Biochemist: What surface does this minibinder cover on its target, the TIR-like domain protein ThsB of the Thoeris system?

The target sequence is MAKKCFLSFHYKDDNWRVSQVRQIGAIEKQPLLDSNKWEEIKKKGDKAIEDWIADNMKGKECLVVLVGEKTASRRWVKHEIKKAWADGLAVLAIHIHNLKDSDGNQSTKGANPFTGLVVDGKAVSGKVYDPPFSTSTYVYDHIKQNIESWVTDAVKAR

The 63-residue starting binder is ESEYIRMLREMFEGYGFSPEQIAEFERALREAPSENDAYRAAGKIMKKYGYFPDNDLDYLLFN

Structural biologist: Its first helix lies against the target's W16, Q20, Q23 and the stretch from T137 to K144. Its third helix meets W16 and the K100 to G104 loop, and its tail reaches toward Y11 and W38. All structures and binding effects here are computed, not measured.

Biochemist: The first step edits the binder with E3->G and R6->K. Would that bind better or worse?

Structural biologist: Neither; the prediction is about the same, so the start remains the running best. In the first helix, G3 loses the hydrogen bond to the target's T137, and K6 drops arginine's salt bridge to D141. The binder's Y15 gains a hydrogen bond to S19, so those losses may be minor or offset.

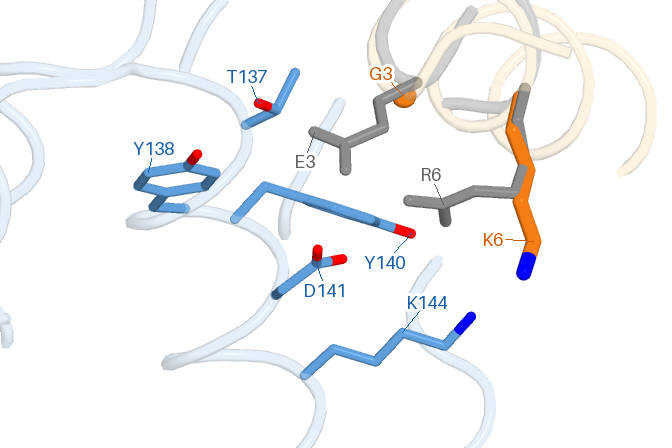
E3->G and R6->K near T137 and D141, with old side chains gray, new ones orange and target residues blue. Only one of the repeated predictions is pictured each time, with dashes for its possible hydrogen bonds; a bond that most other predictions lack is treated as absent in the text.

Biochemist: What consequence do N36->F, L61->A and F62->D have?

Structural biologist: Predicted binding weakens, and the pose shifts. Phenylalanine rests on the target's D103 but cannot supply asparagine's hydrogen bond to K100. The tail positions, previously without steady contacts, only graze the target around R74. The lost bond may matter, but it isn't isolated.

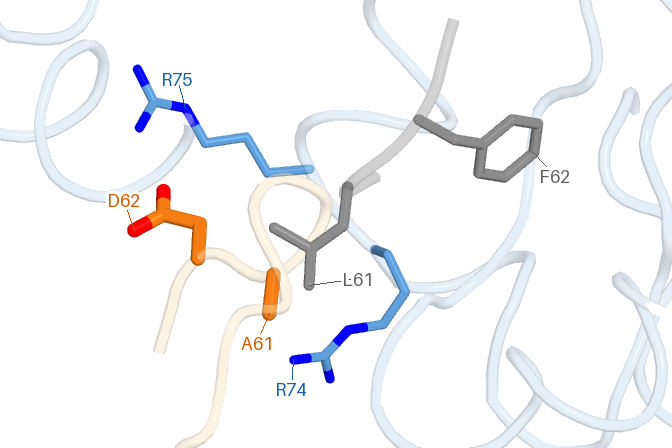
F62->D and L61->A near the target's R74 and R75, with the old binder laid onto the new pose.

Biochemist: What is the expected effect of N36->Q, F52->L and L61->I?

Structural biologist: They are expected to enhance binding, and become the running best. The longer Q36 trades the bond to the target's K100 for one to the D103 backbone. L52 keeps W16 while giving up N15 and S19, and I61 now packs against W38. A polar bond and a new hydrophobic contact could both contribute.

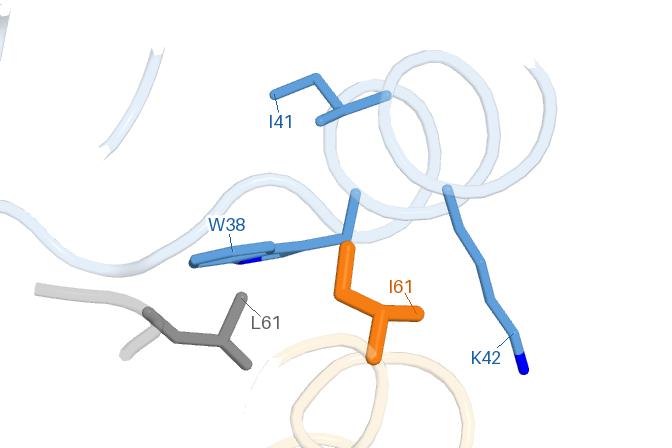
L61->I near the target's W38, I41 and K42, with the old binder laid onto the new pose.

Biochemist: With Y39->K, Y59->F and N63->M, does it hold on more tightly?

Structural biologist: Seemingly not; its predicted grip loosens sharply, with no reliable placement. In the running best, Y39 lies against the target's K100 and G104, Y59 against Y11, and N63 bonds to the F9 backbone. Lysine beside K100 might be repelled, though the other edits also remove polar groups.

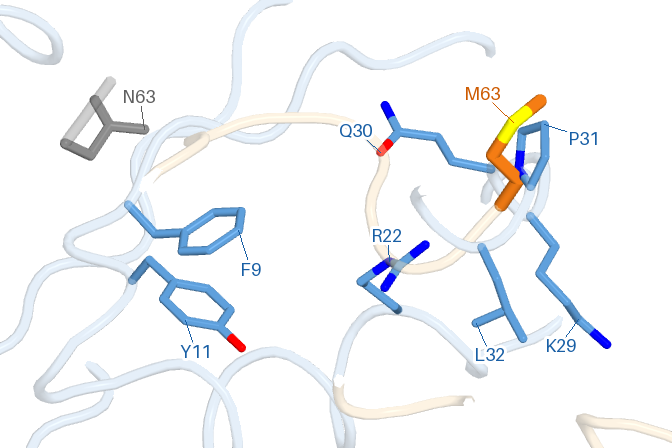
N63->M near the target's F9 and Y11, with the variant laid onto the earlier pose.

Biochemist: Tell me if Y39->M, D56->I and I61->W compromise binding.

Structural biologist: Yes, severely, in the prediction. M39 adds contact with the target's W16, I56 moves from skimming K12 to touching L33 and W38, and W61 leaves W38 for F9 and H10. But the pose shifts, and the binder's R40 loses its backbone bond to S102. New contacts may not compensate for a displaced binder.

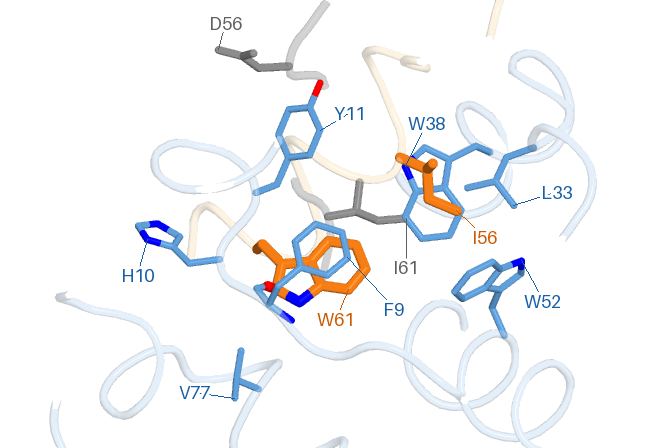
I61->W and D56->I near the target's F9, H10, L33 and W38, with the old binder laid onto the new pose.

Biochemist: How would you describe the impact of E3->L, M7->N and L60->I?

Structural biologist: Negative, most likely. L3 extends from the target's T137 to Y138, and I60 from Y11 to F9. N7 bonds to the T137 backbone and keeps Y140, but loses methionine's packing on Q20. That spot may prefer a longer, nonpolar side chain.

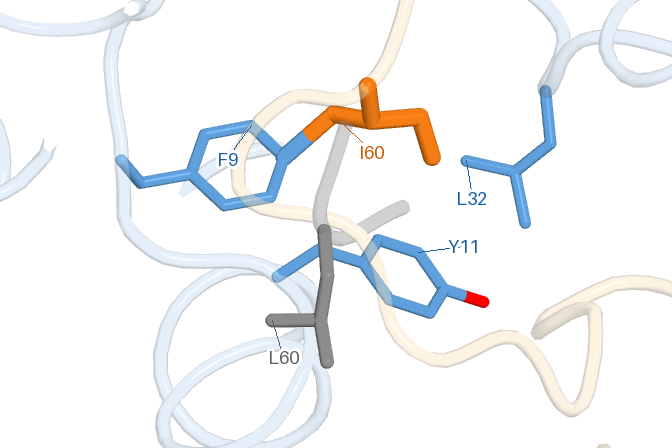
L60->I near the target's F9, Y11 and L32, with the old binder laid onto the new pose.

Biochemist: Would M11->N, Y39->F and L52->Y bind better or worse than the running best?

Structural biologist: Far worse, by prediction, and the binder's position becomes uncertain. M11 and L52 both cover the target's W16, so a short amide and a larger ring may disrupt that hydrophobic fit. Position 39, beside K100, loses only a hydroxyl, whose role can't be separated here.

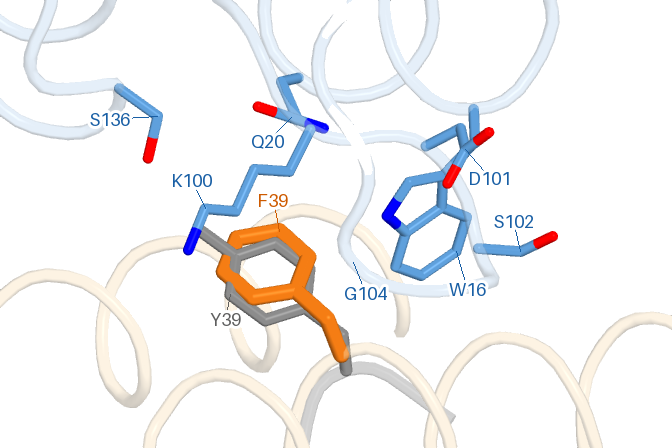
Y39->F near the target's W16, K100 and G104.

Biochemist: What follows from E10->L, Y15->F and L57->G?

Structural biologist: Computed binding becomes much weaker, leaving no trustworthy pose. Leucine cannot replace E10's hydrogen bond to the target's Y140 or its salt bridge to K144. Phenylalanine lacks the hydroxyl Y15 offers the S19 backbone, and glycine removes the side chain resting on the target's E39. Any of these could contribute.

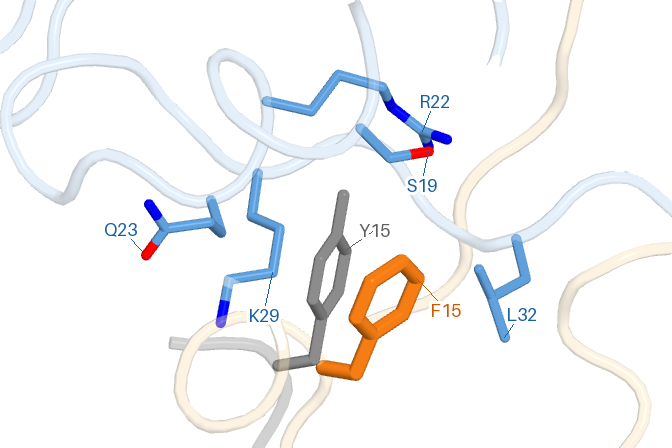
Y15->F near the target's S19, R22 and Q23, with the variant laid onto the earlier pose.

Biochemist: And the expected effect of R40->F with D58->F?

Structural biologist: They are expected to diminish binding greatly, with no convincing complex. R40 pairs with the target's D103 and makes a backbone bond to S102, while D58 only brushes W38. Losing the charge pair at that polar loop is a plausible cause.

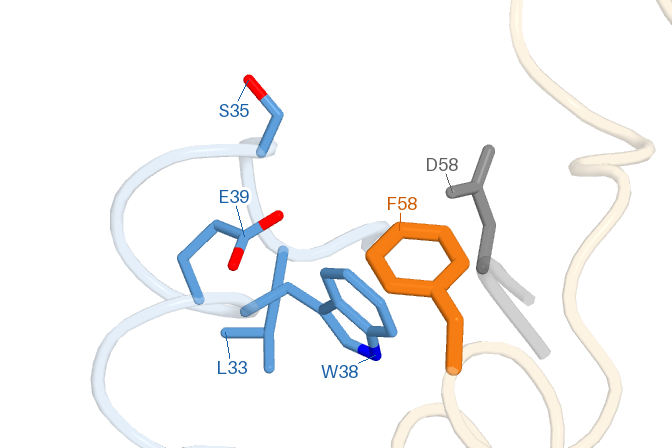
D58->F near the target's L33, S35, W38 and E39.

Biochemist: Does Q36->Y, Y39->S and L57->K give a tighter hold?

Structural biologist: Seemingly not; the modelled hold is far looser and the docking unresolved. These edits replace the amide bonded to the target's D103, shrink the ring lying on K100 and G104, and change the contact with E39. Disturbing adjacent helix turns against one target loop may be too much.

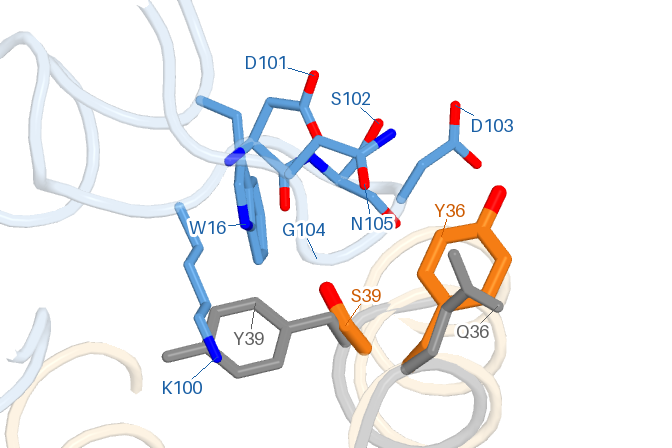
Y39->S and Q36->Y beside the target's K100 to N105 loop, with the variant laid onto the earlier pose.

Biochemist: Do E3->K, M11->L and D56->I compromise binding?

Structural biologist: Yes, predicted binding suffers badly, and no dependable pose emerges. E3 touches the target's T137, and D56 hardly reaches K12. M11 fits among W16, Q20 and Q23, where branched leucine may sit poorly. However, D56->I also appeared in an earlier large loss.

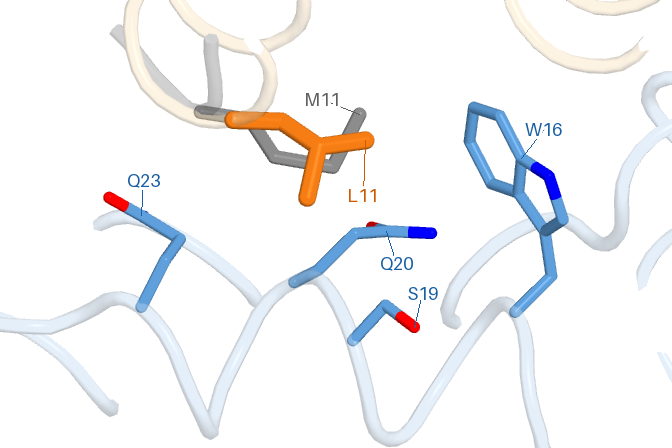
M11->L among the target's W16, S19, Q20 and Q23.

Biochemist: What impact do E35->Y, R40->H and Y59->A have?

Structural biologist: Strongly negative, most likely, with the binding mode left in doubt. E35 and R40 form salt bridges to the target's K100 and D103, which tyrosine and histidine are unlikely to preserve. Alanine also removes the ring that meets Y11.

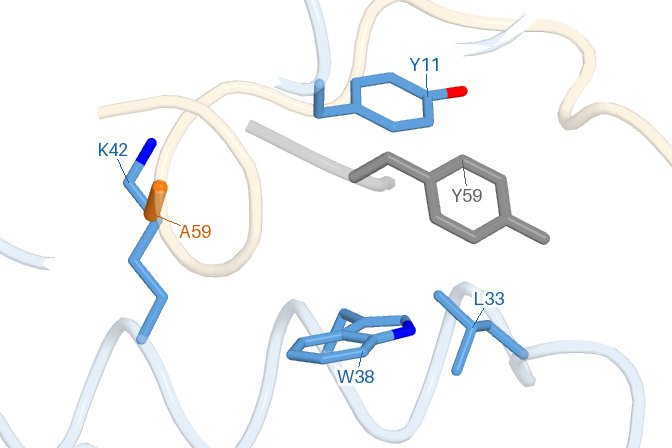
Y59->A near the target's Y11, L33 and W38, with the variant laid onto the earlier pose.

Biochemist: Would A41->K and G43->A bind better or worse?

Structural biologist: Better, by prediction, making a new running best. Both sit in the third helix. Position 41 has no steady target contact either way. G43 scarcely reaches the target's W16, whereas A43 packs against W16 and S102. The methyl may fill a gap, and alanine also favors helices more than glycine does.

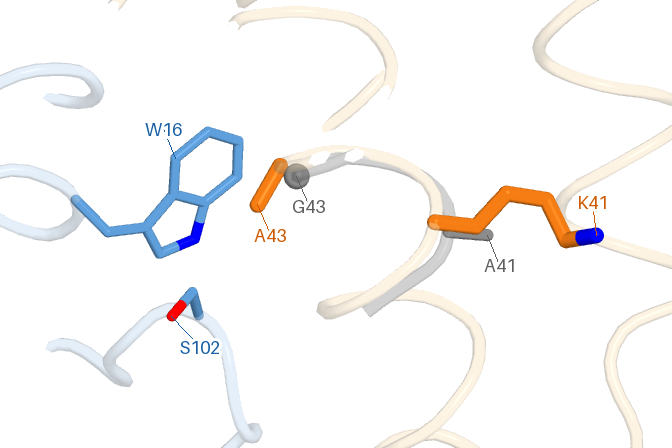
G43->A and A41->K, with the target's W16 and S102.

Biochemist: What consequence do R6->N and Q36->D have?

Structural biologist: Predicted binding becomes much weaker, and the binder shifts. N6 loses the salt bridge to the target's D141, and D36 loses the bond to the D103 backbone. Since that bridge was lost earlier without evident cost, I suspect the shorter, negative side chain near D103.

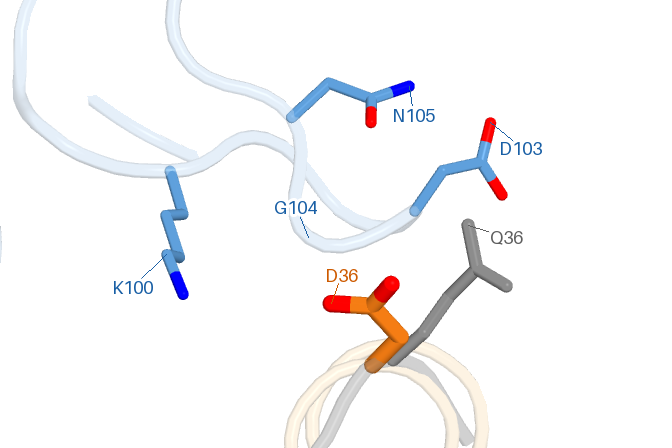
Q36->D near the target's K100, D103 and G104.

Biochemist: What should we expect from D56->P, L57->E and L60->D?

Structural biologist: Enhanced binding is expected, and this becomes the running best. Neither tail leucine held a steady contact by this stage. Now E57 lies against the target's K12 and D60 forms a salt bridge with K42. P56, like the aspartate, touches only lightly but may stiffen the tail. The binder's Y59 and N63 also gain bonds to the L33 and K12 backbones.

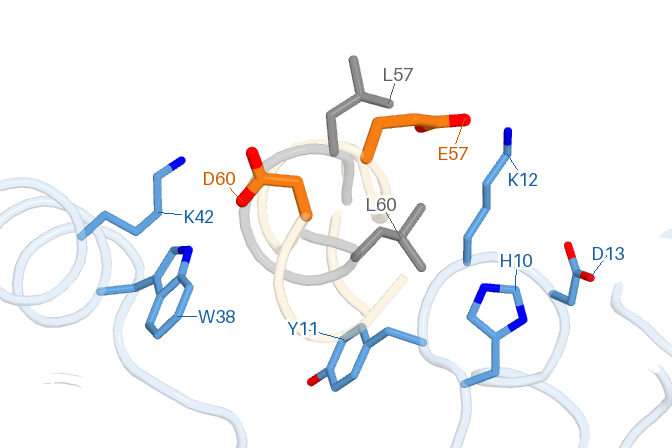
L60->D and L57->E near the target's K12, W38 and K42.

Biochemist: Does Y15->F, K44->E and D58->E make it hold more tightly?

Structural biologist: Seemingly not; its predicted grip stays similar, and the running best stands. F15 loses the bond to the target's S19 but keeps its packing and adds R22. Position 44 stays out of contact. E58 loses a backbone bond to W38, and D60's salt bridge disappears, while the binder's Y51 gains a backbone bond to R22. Gains and losses may cancel.

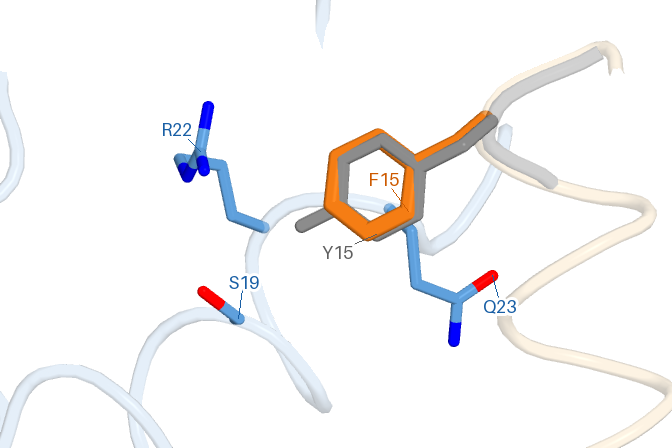
Y15->F against the target's S19, R22 and Q23.

Biochemist: Which design is best overall?

Structural biologist: The one carrying N36->Q, F52->L, L61->I, A41->K, G43->A, D56->P, L57->E and L60->D. It is predicted to bind far better than the start, with a confidently modelled interface.

Its sequence is ESEYIRMLREMFEGYGFSPEQIAEFERALREAPSEQDAYRKAAKIMKKYGYLPDNPEDYDIFN

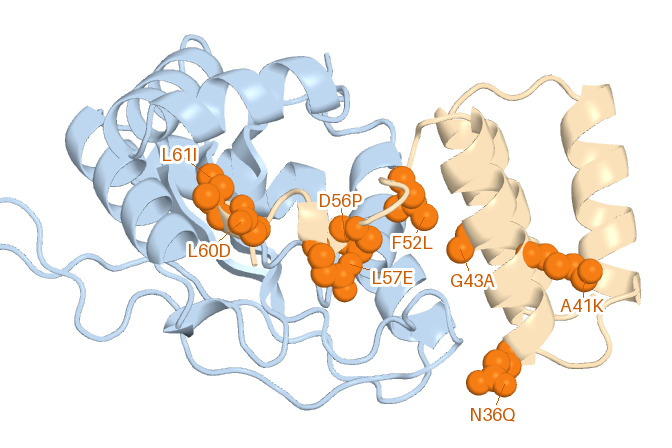
The final complex, with the target pale blue, the binder pale orange and side chains that differ from the start as orange spheres.

Biochemist: So what does this target want from a binder?

Structural biologist: The predictions favor hydrophobic cover for the target's W16, from the binder's M11, Y39, A42, A43, M46 and L52, with M7 against Q20 and Y140. They favor glutamine at 36 and complementary charges: E10 for K144, E35 for K100 and R40 for D103. In the tail, they favor Y59, I61 and F62 around the target's W38, and acidic side chains near K12 and K42.

The binder's positions 3 and 6 and the Y15 hydroxyl look more negotiable. Avoid replacing M11, Y39 or R40, or putting an acid at 36 or isoleucine at 56. Every such variant is predicted to bind far worse, although each carries other edits, so no single position's role is proven.